# Mutating a minibinder against a Halobacteriovorax tRNA-modifying enzyme

A tryptophan on one of the target's helices was the landmark of this site, with a lysine and two phenylalanines along the same helix and several loops nearby. The target was tRNA-uridine aminocarboxypropyltransferase from Halobacteriovorax, possibly just one domain of it. The binder had 64 residues and met the site with two helices and the loop between them. All structures and effects on binding described here came from computation, not from experiments.

Target sequence: MSREYCPKCEKALGGCICKYATEVANDSFITILRHPSEIKNIKGTAGILKLSLQRIRLIDSEIFEKDDVLLKDFENILIYPSESSCELTQMNFSKNKSYNFIFIDGTWKKAFKIFQLNSFLSEIPCIHLELERVSSYSKIRKQREGGFSTLEAVTEVLSFVDNTPLENLENNFKSFINDLSKFTDS

Starting binder: HMSKAEQLRQLDREEARAYRNARFVFEYQVNILGEDYEDALQDLIDINAAIYADYQAKIEEVLQ

Backbone model:
Amino acid sequence: MSREYCPKCEKALGGCICKYATEVANDSFITILRHPSEIKNIKGTAGILKLSLQRIRLIDSEIFEKDDVLLKDFENILIYPSESSCELTQMNFSKNKSYNFIFIDGTWKKAFKIFQLNSFLSEIPCIHLELERVSSYSKIRKQREGGFSTLEAVTEVLSFVDNTPLENLENNFKSFINDLSKFTDS
Amino acid sequence: HMSKAEQLRQLDREEARAYRNARFVFEYQVNILGEDYEDALQDLIDINAAIYADYQAKIEEVLQ
């Protein structure tokens, strides 16, 4: 009667993502605010991050409690293209500070709704990303979904800020994209 | 305690900021992420309509 699900990644067994996970010792904390409609998305990448990064939180809602999102004694920074945002490479980061980088996982309409519904997000520093290249993820995405995946955004920030070694995770992501393209092209 | 007039002025400023953020995200989607212009424009129209509706409801609550 009920469909069987992987107890670890919560995907249906036929779409289990655990094989794409690899341990990453990230120094900066990652918080992902995932729109509930993304939980079962087979193209979603937040689950791979949740299984891989040592310092990560994945919270599913449209409305969040400030104290569940912001970490005490951290520099809390929203990664989102708001009017007040600065581009990542124009920012300087101190090795003496602890960072909590906050991402919104959803289509841009759903991410905007989360941004608007949670006013505390507009009260913290905001950074946007400018990836100049066509991402691997865009090759499997419908045209309306444009841009880069949450995994690509998180790895860009961790690489820039902390020089986090991400080669294994990026290789697993390429495998994920390749496997998905076999399903979508068949 | 803020007066009704002060509350309404604050809501007007918040609404204006919401439209500016929606426009910034729209331009980001098109110019940085390469989303199709017509699709992004329709999403902006939908977002702006939602902003308007939300702030009209808030204004009505103040005026009650």

## 1. L33M

Binder L33, at the end of the first helix, rested against the target's G147 and F148. With methionine there, predicted binding was stronger, and this became the best design so far. M33 kept both contacts and added a backbone-to-backbone hydrogen bond with G147. Its flexible, unbranched side chain may have let the helix end settle closer to this loop.

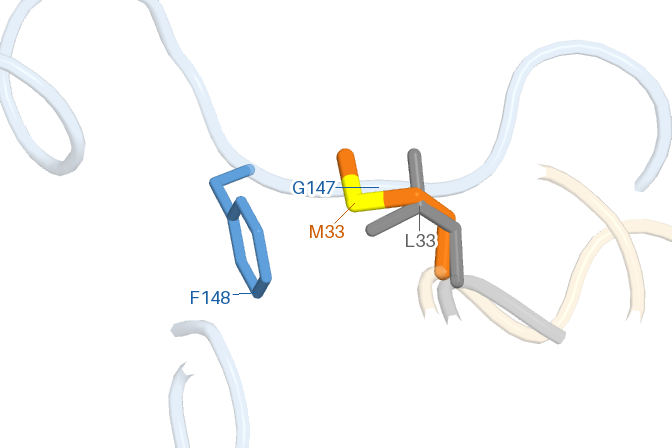
L33M beside target G147 and F148, with the old side chain in gray, the new one in orange and the target's residues in blue. In every panel, a dashed line is a polar contact in that particular model; the text follows the consensus of the predictions, so the two can differ.

## 2. N21D

N21, in the binder's first helix, hydrogen-bonded to the backbone of target E83 and lay against F112 and F115. Aspartate weakened predicted binding, so it was dropped. D21 still touched both rings, but it lost the hydrogen bond and put a negative charge near E83. Repulsion between the carboxylates probably contributed.

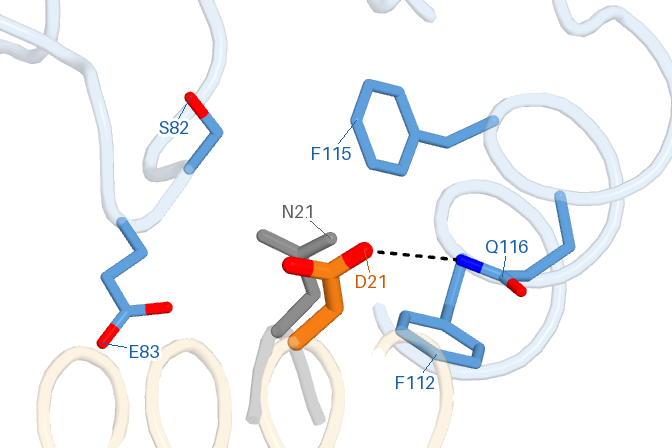
N21D with target S82, E83, F112, F115 and Q116.

## 3. I32T

Binder I32, late in the first helix, packed against target E130. Threonine left predicted binding about the same, and isoleucine stayed. T32 kept the contact and hydrogen-bonded to E130, while binder N21 lost touch with target F112. The new bond may have done little more than replace bonds to water.

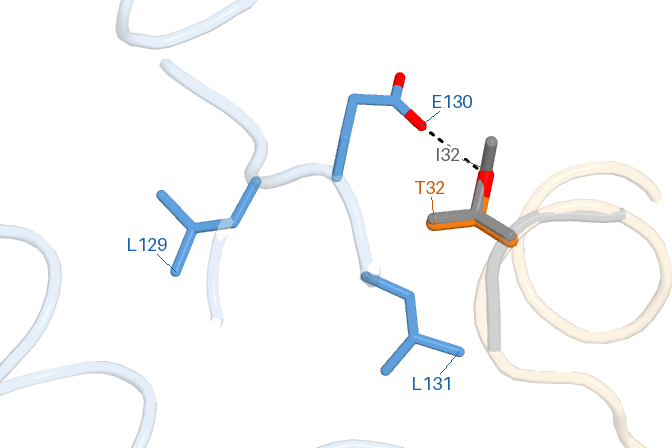
I32T near target L129, E130 and L131.

## 4. M33D

The binder's M33 touched target G147 and F148 and made the backbone hydrogen bond to G147. Predicted binding was much weaker with aspartate, and methionine was retained. D33 touched only G147, without the hydrogen bond. A short, charged side chain was presumably a poor partner for the F148 ring, which both leucine and methionine had reached.

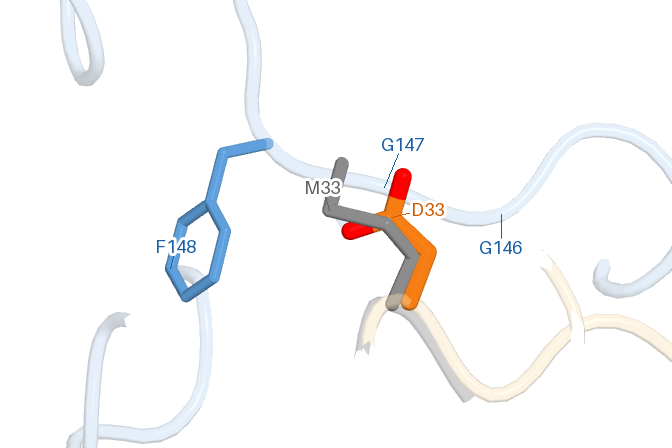
M33D next to target G146, G147 and F148.

## 5. A40G

A40, in the binder's second helix, only grazed target W108. Changing it to glycine made predicted binding far weaker, and the mutation was discarded. G40 grazed W108 too, so the contacts did not explain the loss. Glycine tends to destabilize helices, and the missing methyl group may also have supported the binder's own packing.

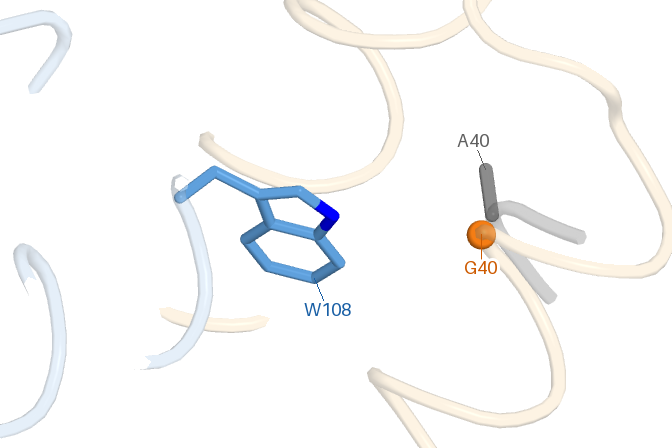
A40G and target W108.

## 6. N21V

This design swapped valine for binder N21, which bonded to the target's E83 backbone and touched F112 and F115. The result was weaker predicted binding, so asparagine remained. V21 packed against both phenylalanines but could not form the side-chain hydrogen bond. Despite its aromatic neighbors, this position seemed to suit a neutral polar group better than a small hydrophobic one.

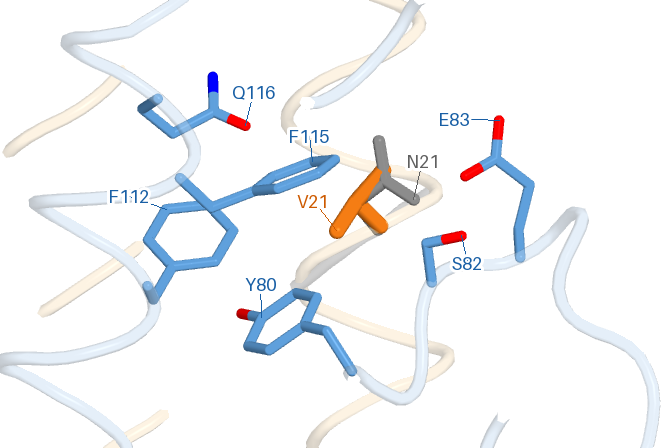
N21V among target Y80, S82, E83, F112, F115 and Q116.

## 7. A22F

Binder A22, in the first helix, sat against target F112. Phenylalanine weakened predicted binding sharply and was not kept. The ring reached W108 as well as F112, but binder E35 and D43 both lost their hydrogen bonds to W108, and N21 lost contact with F112. The extra bulk probably crowded a spot that fitted a methyl group.

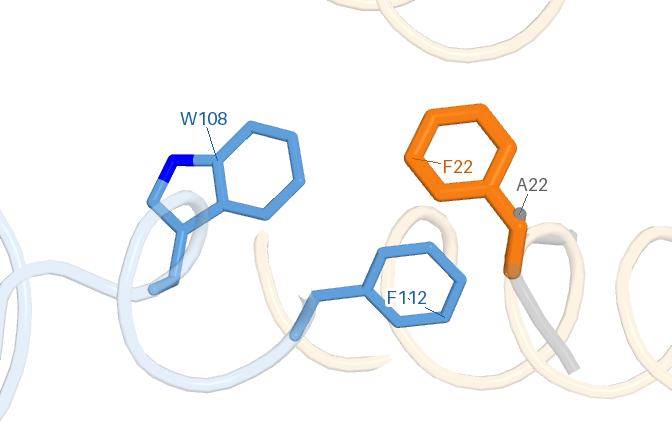
A22F with target W108 and F112.

## 8. D43Y

D43, in the binder's second helix, hydrogen-bonded to target W108 and packed against W108 and K109. With tyrosine, predicted binding came out far weaker, and aspartate stayed.

Y43 touched W108, K109 and F112 and bonded to the K109 backbone, but the binder shifted on the target. Binder D39 took over from D46 in a salt bridge with K109, and binder V25 left target P81. The large ring likely forced a poorer overall fit, while also removing a negative charge beside the lysine.

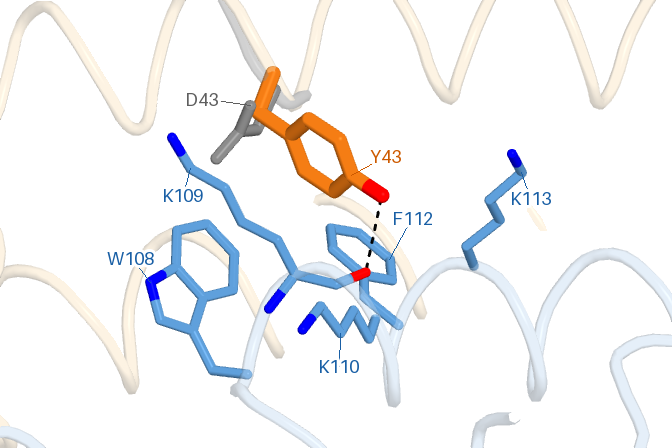
D43Y, with the old binder overlaid on the new pose, near target W108, K109, K110, F112 and K113.

## 9. I47M

Binder I47, further along the second helix, packed against target W108, K109 and F112. Methionine gave stronger predicted binding, and the best design so far now carried L33M and I47M.

M47 touched the same residues, and the differences lay elsewhere. Binder Y28 and E35 gained packing against W108, while D43 lost its hydrogen bond to it, N21 left F112 and V25 left P81. An unbranched side chain may have allowed a better fit around the tryptophan.

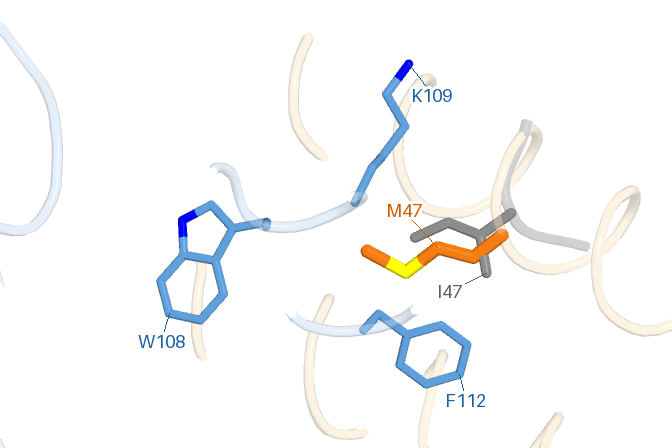
I47M against target W108, K109 and F112.

## 10. N21D

Aspartate was tried again at binder position 21, now alongside M47, where N21 bonded to the target's E83 backbone and touched F115. Predicted binding was much weaker, and N21 was kept. This time D21 preserved both interactions, but its charge again lay close to E83, and binder Y28 lost contact with W108. Since the hydrogen bond survived, charge repulsion was the likeliest cause common to both aspartate designs.

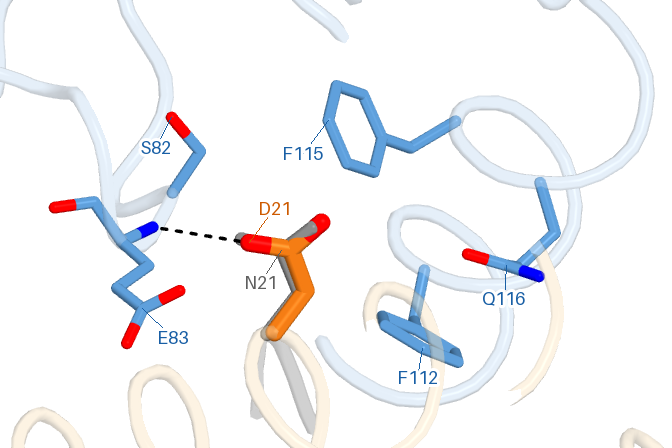
N21D in the M47 background, with target S82, E83, F112, F115 and Q116.

## 11. F24P

F24, in the binder's first helix, covered target P81, S82 and E83. Proline brought a large drop in predicted binding and was set aside. P24 no longer reached P81. Binder R20 lost its salt bridge with E83, and N21 traded its E83 backbone bond for one to Q116. Proline lacks the backbone NH that a helix needs, so it probably distorted this stretch besides removing the aromatic ring.

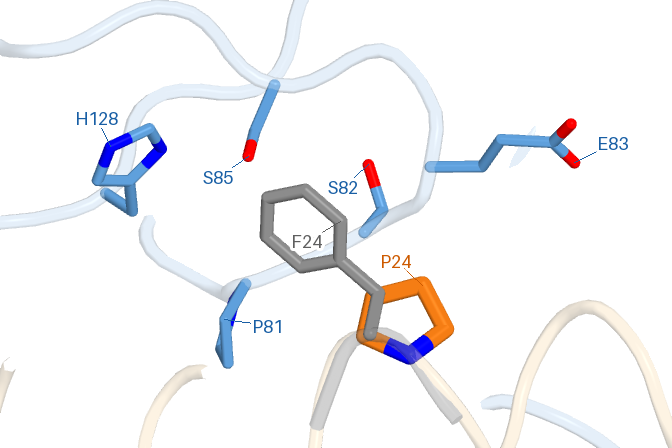
F24P near target P81, S82, E83, S85 and H128.

## 12. R17N

Binder R17, earlier in the first helix, made only marginal contact with target E83. Predicted binding weakened with asparagine, so arginine stayed. N17 was just as marginal, and the contacts offered no explanation. Arginine may have helped through longer-range attraction to E83, or through its greater preference for helices.

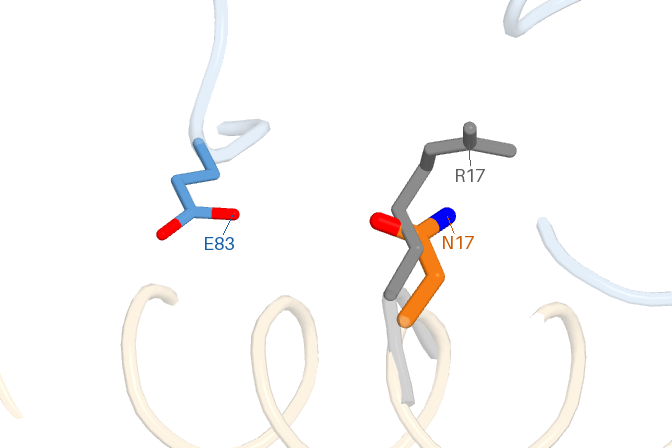
R17N and target E83.

## 13. M47L

The binder's M47 lay against target W108, K109 and F112. Leucine made predicted binding far weaker, and methionine held its place. L47 touched the same residues, but binder Y28 and E35 lost the W108 packing they had gained with methionine. Because both isoleucine and leucine fared worse, shape seemed to matter beyond hydrophobicity, with an unbranched chain fitting best.

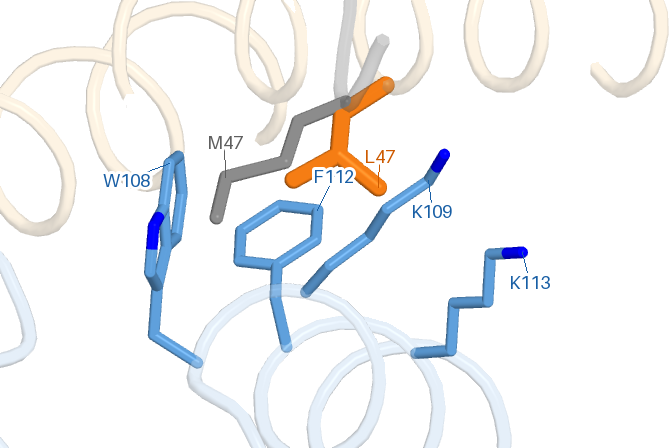
M47L with target W108, K109, F112 and K113.

## 14. I51G

Binder I51, one helical turn past M47, packed against target F112. Far weaker predicted binding followed the change to glycine, which was rejected. G51 scarcely reached F112, while binder M47 lost contact with W108 and D43 with K109. The mutation likely both uncovered part of the phenylalanine and loosened the second helix.

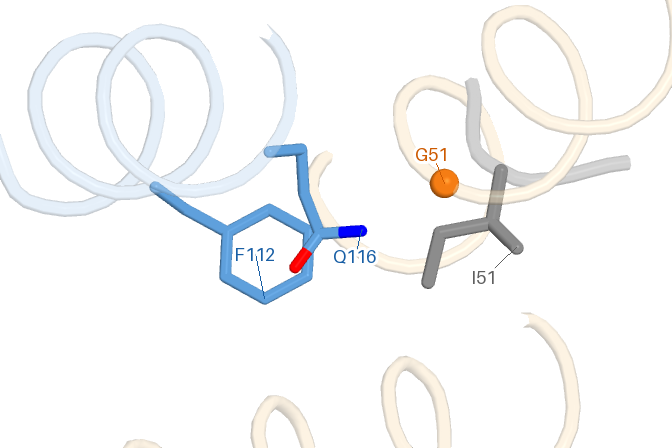
I51G near target F112 and Q116.

## 15. Q29R

Q29, in the binder's first helix, rested against target W108. Arginine made predicted binding stronger and was carried forward. R29 also packed on W108, and arginine's flat, charged end generally pairs well with aromatic rings.

Binder E35 gained a salt bridge with target K142, and D43 gained one with K109, although E35 and M47 no longer packed against W108. The benefit may have come from these neighboring adjustments as much as from the arginine itself.

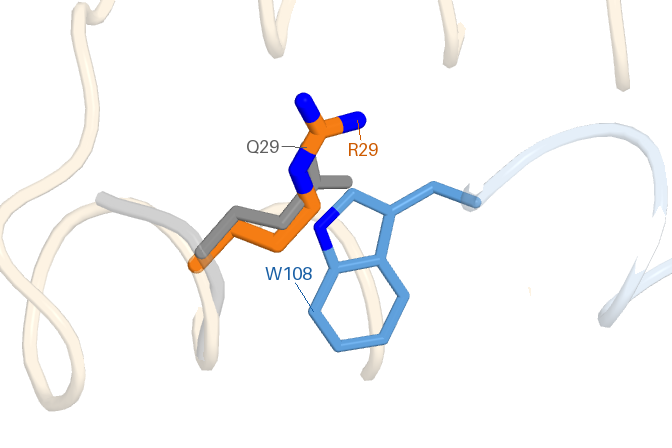
Q29R beside target W108.

## What the target wants from a binder

The best design overall combined Q29R, L33M and I47M. Its predicted binding was much stronger than that of the starting binder, and its interface was modelled with confidence.

Final binder: HMSKAEQLRQLDREEARAYRNARFVFEYRVNIMGEDYEDALQDLIDMNAAIYADYQAKIEEVLQ

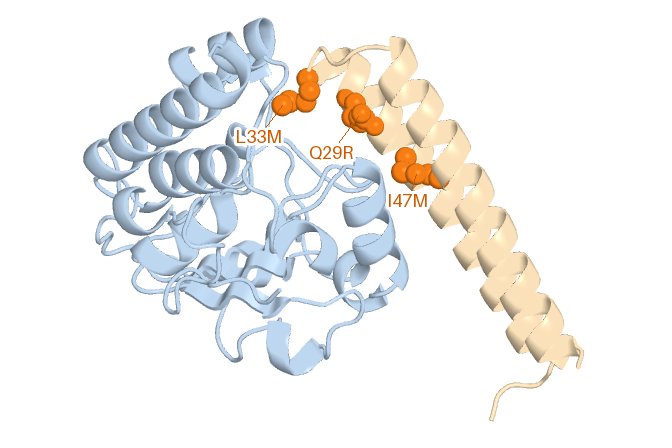
The final complex, with the target in pale blue, the binder in pale orange and the side chains that differ from the start as orange spheres.

The predictions favored close packing around the target's W108 and F112. In the final model, binder V25, Y28 and R29 surrounded W108 and E35 hydrogen-bonded to it, though V25, Y28 and E35 were never varied. F112 was best served by a small residue at binder position 22, methionine at 47 and a substantial hydrophobic side chain at 51. Methionine was also preferred at 33, where it ended up against target L131 and F148.

Around that center, the predictions favored complementary charges. Acidic binder residues at 35, 43 and 46 paired with target K142 and K109. Near target E83, the preferred arrangement was arginine at 17, the R20 salt bridge, a neutral hydrogen-bonding asparagine at 21 and F24 covering the loop. Position 32 accepted either isoleucine or threonine.

The predictions argued against negative charge at binder positions 21 and 33, valine at 21, aromatic bulk at 22 and 43, and branched side chains at 47. Glycine or proline within the helices was costly wherever it was tried, even at a position that hardly touched the target.